# Reshaping a minibinder's interface with an Impact domain protein

Our starting design is a 91-residue minibinder that lays a strand along the edge of a sheet in its target, an Impact N-terminal domain-containing protein from the Terrabacteria group.

The target: MTAEEKDYFIPFEAYAEDSFVEKRSKFIGRLWRVETPEEATAKIKEMRETYWDATHNCYAYILREGNLMRYSDDGEPQGTAGMPMLDVLRHEGLVNVCCVVTRYFGGILLGTGGLVRAYTKGAQIAVAAAGIQQMSRFSTLLIACPYNLLGVVQQVLPAHDCTIEDTDYGADVTLTVIQPVGGLDALNAALADATAGTVYAEEMEVAFRGRRIR

The starting design: DESFTLTVDGVDYVFDDELTVSWFSAAIDADDASELTDEEQEGVVAILMEYGDLSESEARTILRAMSEEGAGYIHRLPDGSERHLRLRRHR

Modelled complex:
């Protein structure tokens, strides 16, 4: 099993934002789902061009592809913005995420510790606004069965973490079923036992599917 | 008069030769890597591989992300360890 097959966590919303004020400075935290360096750079450039009048547009992003993390303090004192924001994303276990915190300086200095706390909060509220989804591998299964065995088949499925996505009523009943990867052999043993060997599930596709977890 | 410092895991490497400065300047100032000449790209990749102890694909990923001085880059190696890089411009 490769790293490409493991579960991973991404923002639930494609875009989210939230803001707060601290010592007259306004901090706006923004979060995007991104998959490539080019996508992340485009969002950062867009923010810097749109909010050219902001004092800082600091960022952090994490990409699943290439195992790359990047951050910038954008003129804040070294270590006070980008790395605190990156730490938030890492602690949440997120990948394929870009966070920009835009600051409008209000005339009152926050100090190094105050900046770290503010940029941490800016990233945290952006993550909270976006939510988080877990990407896991699921099999799409087809199960064809006679009408008189449908009830028996349906009784087997819950014990094997199966969800029926569609039911087609033709000459036989065909169920489209979603199951977490790895349960197919146990499911087919149970189906065989319950149907005297006449019903089995056939895997048609494996894909990542997202489920919101926060 | 212009130089760059590449910091790798807290160790500074200073580059003040005209050719290397021109490669880093082009990489930082470009809107994206497609604006760079082959020489500029290969020059930056070679430095990242040598001083960052990165594979070619890892170095090219960082080059694709390179767009400003002072930004930090963290690459997670297969063994779970991390390589921290930062490029700074000095005038």
């Amino acid at each position: 099993m490769t790293a490409e097959e493991k579960d991973y966590f991404i923002p639930f919303e494609a875009y989210a934002e939230d803001s707060f004020v601290e010592k007259r400075s306004k901090f706006i935290g923004r979060l995007w789902r991104v998959e490539t360096p080019e996508e992340a750079t485009a969002k950062i450039k867009e923010m810097r061009e749109t909010y050219w009048d902001a004092t800082h547009n600091c960022y952090a992003y994490i990409l699943r592809e290439g195992n790359l993390m990047r951050y910038s303090d954008d003129g804040e004192p070294q270590g006070t913005a980008g790395m605190p924001m990156l730490d938030v994303l890492r602690h949440e276990g997120l990948v394929n995420v870009c966070c920009v915190v835009t600051r409008y300086f209000g005339g009152i200095l926050l100090g190094t510790g105050g900046l770290v706390r503010a940029y941490t909060k800016g990233a945290q509220i952006a993550v909270a606004a976006a939510g988080i989804q877990q990407m896991s591998r699921f099999s799409t299964l087809l199960i064809a069965c006679p009408y008189n065995l449908l009830g028996v088949v349906q009784q087997v499925l819950p014990a094997h973490d199966c969800t029926i996505e569609d039911t087609d009523y033709g000459a036989d009943v065909t169920l489209t079923v979603i199951q977490p990867v790895g349960g197919l052999d146990a499911l087919n043993a149970a189906l065989a036992d319950a149907t005297a060997g006449t019903v089995y599930a056939e895997e048609m596709e494996v894909a990542f599917r997202g489920r919101r977890i926060r | 008069d212009e130089s760059f410092t590449l910091t790798v895991d807290g160790v500074d490497y200073v580059f003040d030769d005209e050719l290397t400065v021109s490669w880093f300047s082009a990489a930082i100032d470009a809107d994206d890597a497609s604006e760079l000449t082959d020489e500029e790209q290969e020059g930056v990749v070679a430095i990242l591989m040598e001083y960052g102890d990165l594979s070619e694909s890892e170095a090219r990923t960082i080059l694709r992300a390179m767009s400003e001085e002072g930004a930090g880059y963290i690459h997670r190696l297969p063994d779970g360890s991390e390589r921290h890089l930062r490029l700074r411009r000095h005038r």

Every structure and effect here is computed, and none has been confirmed by experiment.

The binder's third strand pairs with the target through backbone hydrogen bonds: Gly72 with target Tyr71, Ile74 with target Met69, and Arg76 with target Asn67. Its third helix and the following loop sit by target Pro37, Glu38, Leu68 and Arg70. Farther out, binder Asp31 and Glu82 form salt bridges with target Lys45 and Arg90, respectively.

Each variant is compared with the working design, the best so far. Mutations are always in the binder and come in pairs, so the two share each outcome.

## 1. Met66 to Ala, Glu68 to Arg

Predicted binding after Met66 to Ala and Glu68 to Arg is sharply reduced. Met66 has no steady target contact, but Glu68 forms a salt bridge with target Arg48 and hydrogen bonds to target Tyr59 and Ser72. Arginine there would put like charges together. That is only an inference, since the variant has no reliable pose.

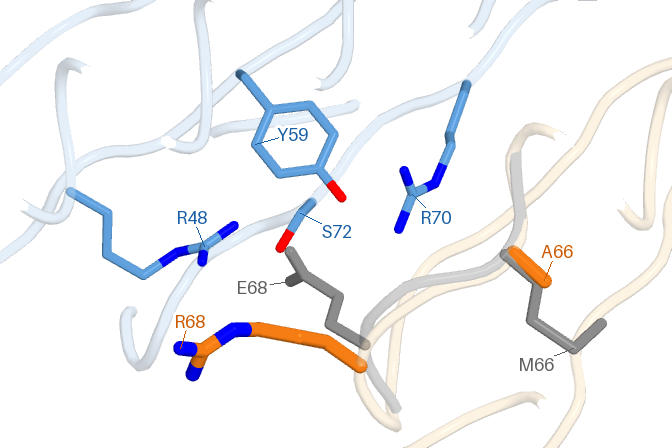
Glu68 to Arg and Met66 to Ala, with old side chains gray, new ones orange, and target Arg48, Tyr59, Arg70 and Ser72 blue. The close-ups each come from a single predicted structure, whose polar contacts are dashed; a bond that most other predictions lack is treated as absent in the text.

## 2. Tyr73 to Phe, Ile74 to Ala

With Tyr73 to Phe and Ile74 to Ala, the binder is predicted to bind far less tightly. Ile74 rests against target Met69, Tyr71 and Met83, while alanine keeps the backbone pairing but reaches only Met69. Phe73 stays against target Arg70 and loses target Leu68. Thinner hydrophobic packing on both faces of the strand may be the cost.

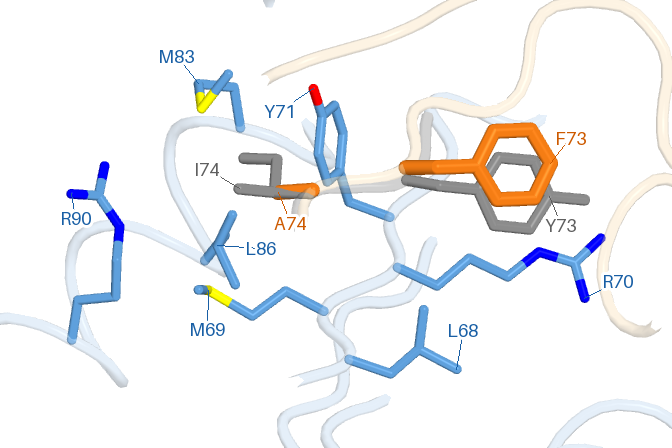
Ile74 to Ala and Tyr73 to Phe, with target residues including Leu68, Met69, Arg70, Tyr71 and Met83.

## 3. Arg64 to Tyr, Ile74 to Val

When Arg64 to Tyr and Ile74 to Val enter the working design, predicted binding declines. Arg64 lies against target Pro37 and forms a salt bridge with target Glu38, and tyrosine holds neither. Valine, just one carbon shorter than isoleucine, keeps target Met69 but loses target Tyr71 and Met83.

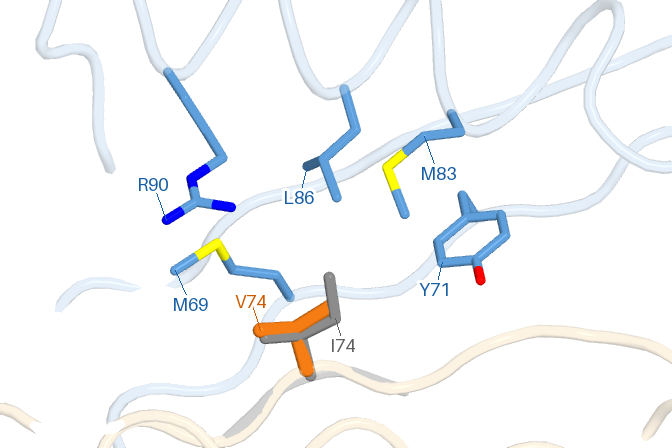
Ile74 to Val, with target Met69, Tyr71, Met83, Leu86 and Arg90.

## 4. Ala71 to Ile, Tyr73 to Trp

With Ala71 to Ile and Tyr73 to Trp in place, the binder is expected to fall far short of the working design. Ile71 settles against target Arg70, which alanine only grazes, and Trp73 keeps tyrosine's partners, target Leu68 and Arg70. However, binder Glu68 and His75 lose their packing against target Tyr59 and Asn67, respectively. The extra bulk may shift the strand, though the contacts hardly explain so large a drop.

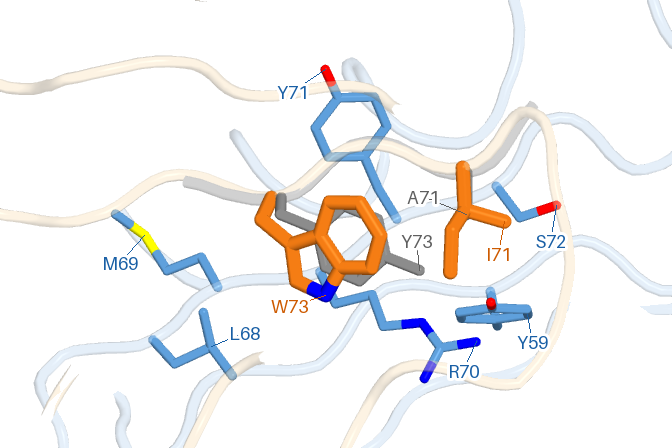
Tyr73 to Trp and Ala71 to Ile, with target residues including Tyr59, Leu68 and Arg70.

## 5. Ile74 to Phe, Glu82 to Tyr

Modelled binding under Ile74 to Phe and Glu82 to Tyr is severely impaired, and no dependable pose emerges. A rigid ring may fit poorly where isoleucine nestles among target Met69, Tyr71 and Met83. Tyrosine also lacks the charge that pairs Glu82 with target Arg90.

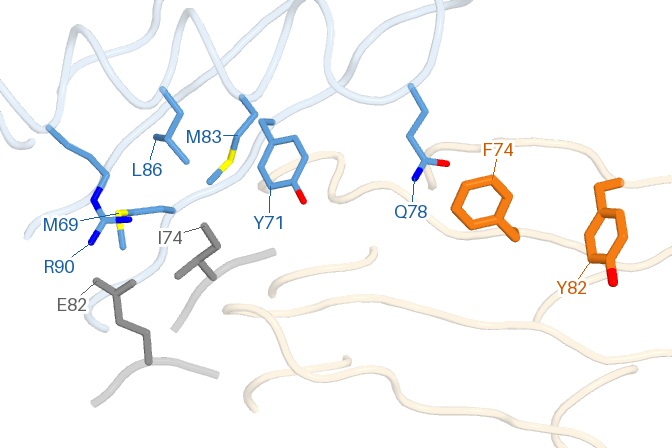
Ile74 to Phe and Glu82 to Tyr, laid onto the working design's pose, with target residues including Met69, Tyr71, Met83 and Arg90.

## 6. Glu68 to Ala, Arg86 to Gln

Predicted binding after Glu68 to Ala and Arg86 to Gln is reduced. Alanine gives up glutamate's salt bridge and hydrogen bonds, and only brushes target Arg48. Gln86 loses arginine's hydrogen bond to target Gln78. Neither adds anything in return, and we cannot say which matters more.

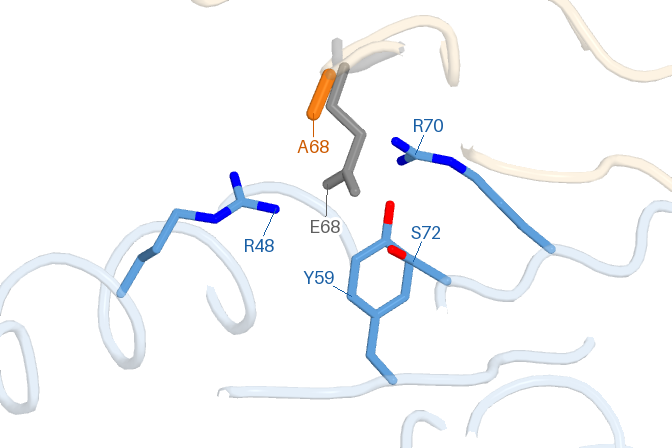
Glu68 to Ala, with target Arg48, Tyr59, Arg70 and Ser72.

## 7. Arg64 to Asn, Glu68 to Trp

With Arg64 to Asn and Glu68 to Trp, the binder is predicted to bind much more weakly. Short, neutral Asn64 loses target Pro37 and the salt bridge to target Glu38. Trp68 gives up glutamate's polar contacts and merely skims target Arg70. The backbone of binder Met66 gains a hydrogen bond to that arginine, apparently too little to compensate.

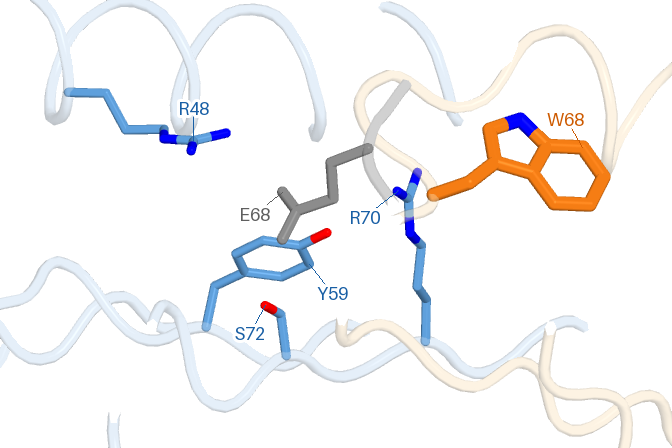
Glu68 to Trp, with target Arg48, Tyr59, Arg70 and Ser72.

## 8. Ile74 to Asn, Arg76 to Met

When Ile74 to Asn and Arg76 to Met are introduced, predicted binding falls steeply, leaving no trustworthy pose. Arg76 sits near target Arg90, so methionine might relieve some repulsion. But asparagine brings a polar amide to the greasy patch around target Met69, which plausibly outweighs any relief.

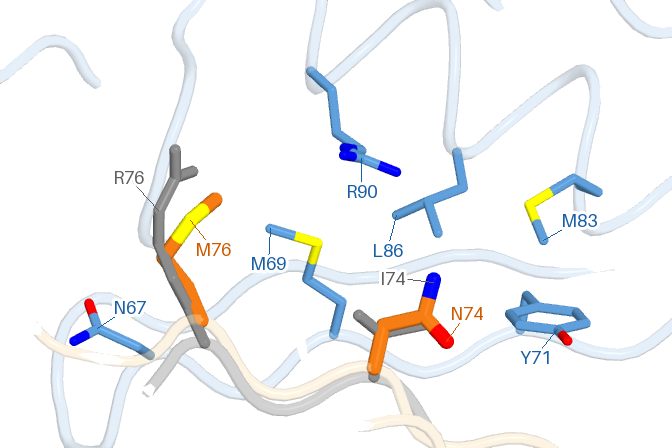
Ile74 to Asn and Arg76 to Met, with target residues including Asn67, Met69, Tyr71 and Arg90.

## 9. Arg64 to Glu, Ala71 to Leu

With Arg64 to Glu and Ala71 to Leu in place, the binder is expected to underperform the working design by a wide margin. Glu64 would face a like charge in target Glu38, and leucine adds hydrophobic bulk near target Tyr59, Arg70 and Tyr71. Either could disturb the interface, but the pose is too uncertain to tell.

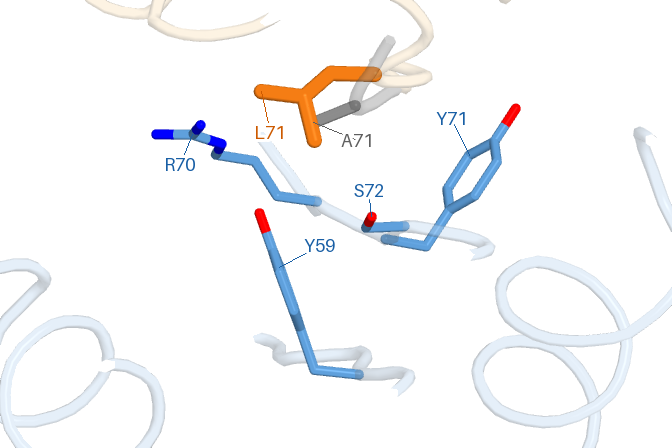
Ala71 to Leu, with target Tyr59, Arg70, Tyr71 and Ser72.

## 10. Ile74 to Asn, Glu82 to Gln

Computed binding under Ile74 to Asn and Glu82 to Gln is heavily impaired, again without a credible pose. Glutamine keeps glutamate's shape but cannot form its salt bridge with target Arg90. Asn74 has now fared badly with two different partners, which suggests, without proving, that this position needs a hydrophobic side chain.

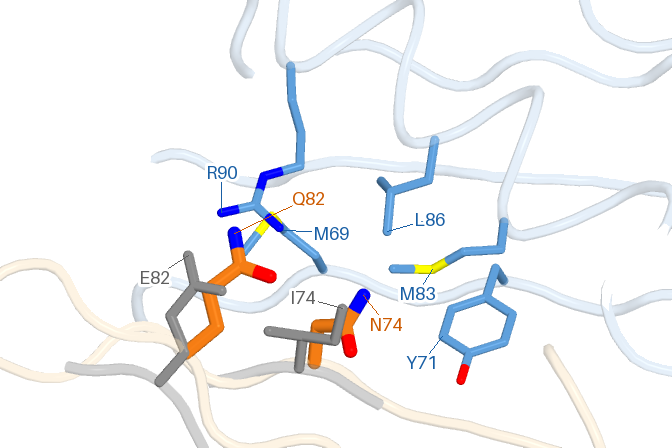
Ile74 to Asn and Glu82 to Gln, laid onto the working design's pose, with target residues including Met69, Tyr71, Met83 and Arg90.

## 11. Glu40 to Gln, Glu68 to Gly

Predicted binding after Glu40 to Gln and Glu68 to Gly is improved, and we carry both forward. Position 40 has no steady target contact before or after. Glycine gives up all of glutamate's side-chain contacts, but its backbone hydrogen bonds to target Arg70. Binder Ser67 switches to a backbone bond with that arginine, binder Ala71 packs against it, and binder Asp31 nestles against target Lys45.

Glycine can adopt backbone angles that are unfavorable for alanine, arginine or tryptophan, which may let the loop close around target Arg70. Still, we cannot rule out a contribution from Gln40.

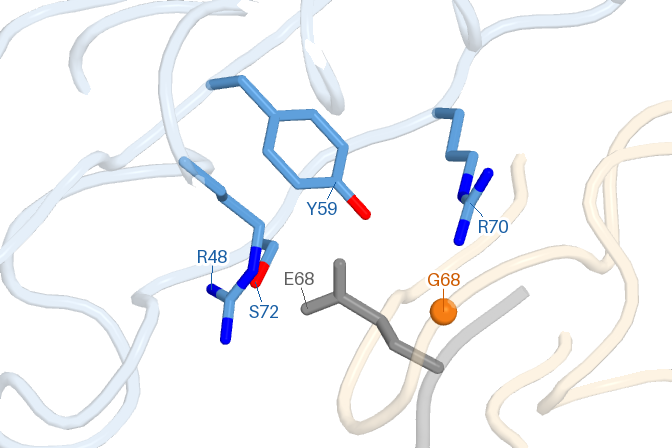
Glu68 to Gly, with target Arg48, Tyr59, Arg70 and Ser72.

## 12. Met66 to Ser, Arg86 to Thr

With Met66 to Ser and Arg86 to Thr, the binder is predicted to bind far less tightly than the new working design. Position 66 only grazes target Arg70 either way. Thr86 loses arginine's hydrogen bond and packing with target Gln78, probably for lack of reach. Binder His84 gains both kinds of contact with target Tyr71, so the size of the drop is not fully explained.

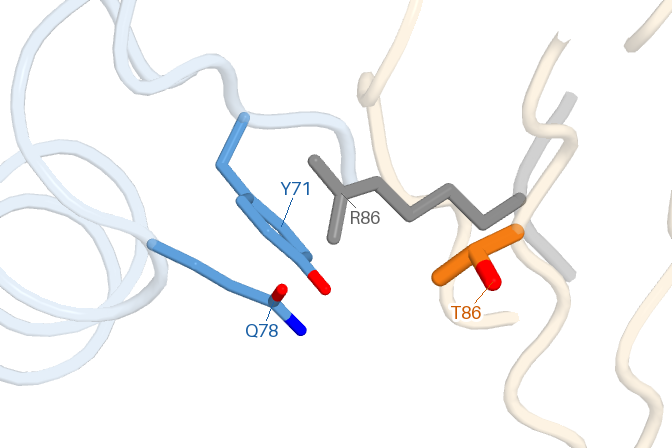
Arg86 to Thr, with target Tyr71 and Gln78.

## 13. Ile74 to Ser, Arg76 to Leu

When Ile74 to Ser and Arg76 to Leu enter the working design, modelled binding declines sharply. Ser74 keeps its contacts with target Met69 but loses target Tyr71. Leu76 removes the like charge near target Arg90 and rests on target Asn67, yet loses its backbone bond to that residue. Both changes may loosen the paired strand.

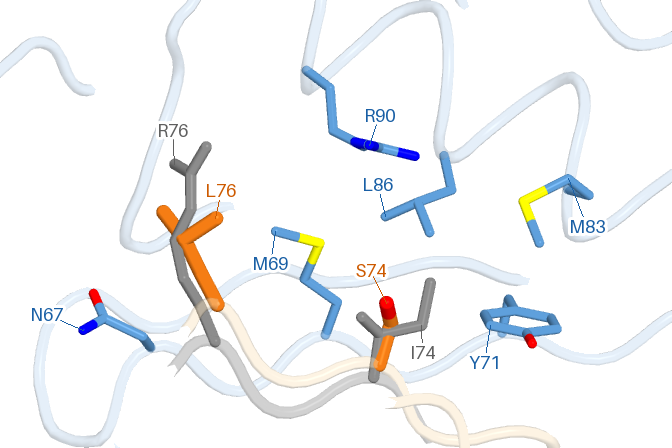
Ile74 to Ser and Arg76 to Leu, with target residues including Asn67, Met69, Tyr71 and Arg90.

## 14. Asp32 to Thr, His75 to Ile

With Asp32 to Thr and His75 to Ile in place, the binder is predicted to outbind the working design, so both are kept. Position 32 makes no steady target contact in either form. Ile75 loses histidine's hydrogen bond to the backbone of target Gly66, while binder Arg76 now packs against target Asn67. Isoleucine favors strands and may steady this one, but the contacts alone do not explain the gain.

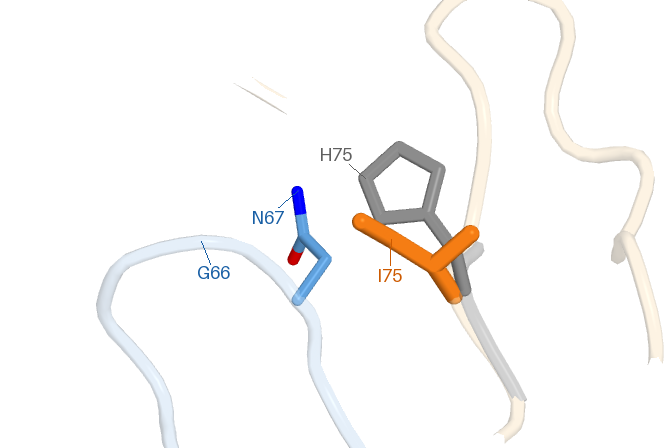
His75 to Ile, with target Gly66 and Asn67.

## 15. Asp12 to Glu, Ala71 to Asp

Predicted binding under Asp12 to Glu and Ala71 to Asp is about the same, so neither is kept. Position 12 has no steady target contact. Asp71 trades packing on target Arg70 for packing and hydrogen bonds with target Tyr71 and Ser72. It also bonds to the backbone of target Asp73, but approaches that residue's negative charge, which may cancel the gains.

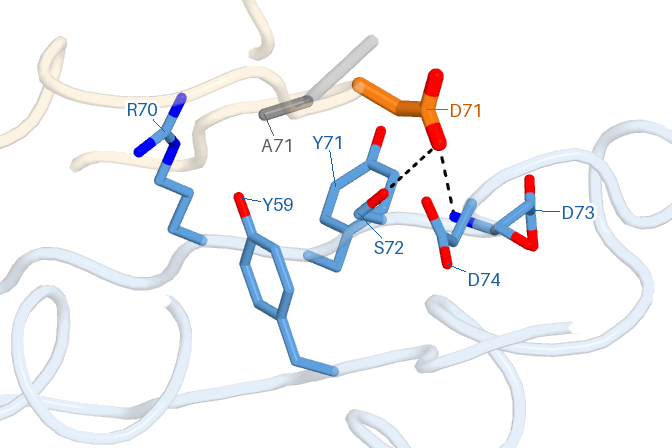
Ala71 to Asp, with target residues including Arg70, Tyr71, Ser72 and Asp73.

## What this target wants

The best design is variant 14, carrying Asp32 to Thr, Glu40 to Gln, Glu68 to Gly and His75 to Ile. Its predicted binding is far better than the starting design's, and its interface is modelled with confidence.

Its sequence: DESFTLTVDGVDYVFDDELTVSWFSAAIDADTASELTDEQQEGVVAILMEYGDLSESEARTILRAMSGEGAGYIIRLPDGSERHLRLRRHR

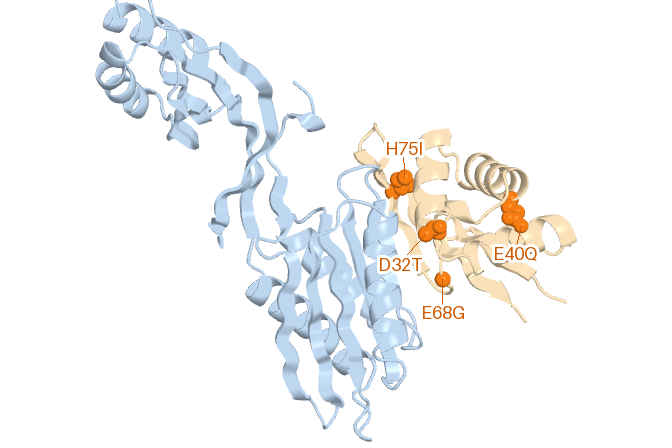
The whole final complex, with the target pale blue, the binder pale orange, and side chains that differ from the start as orange spheres.

The predictions favor a binder strand paired with target Asn67, Met69 and Tyr71, with isoleucine at binder position 74 covering the latter two. Every variant with a smaller, polar or aromatic residue there fares worse. They also favor a flexible loop, with Gly68, that offers its backbone to target Arg70, while binder Ala71 and Tyr73 pack against that arginine. Isoleucine appears to suit binder position 75.

Around this core, they favor keeping binder Arg64 opposite target Glu38, binder Glu82 opposite target Arg90, and binder Arg86 within reach of target Gln78. Binder Asp31 stays paired with target Lys45, though it is never varied.

Since every mutation has a partner, the cautions are tentative: avoid bulky side chains at binder position 68, large hydrophobic ones at 71, shortening Met66, and replacing Arg76 merely to remove its charge.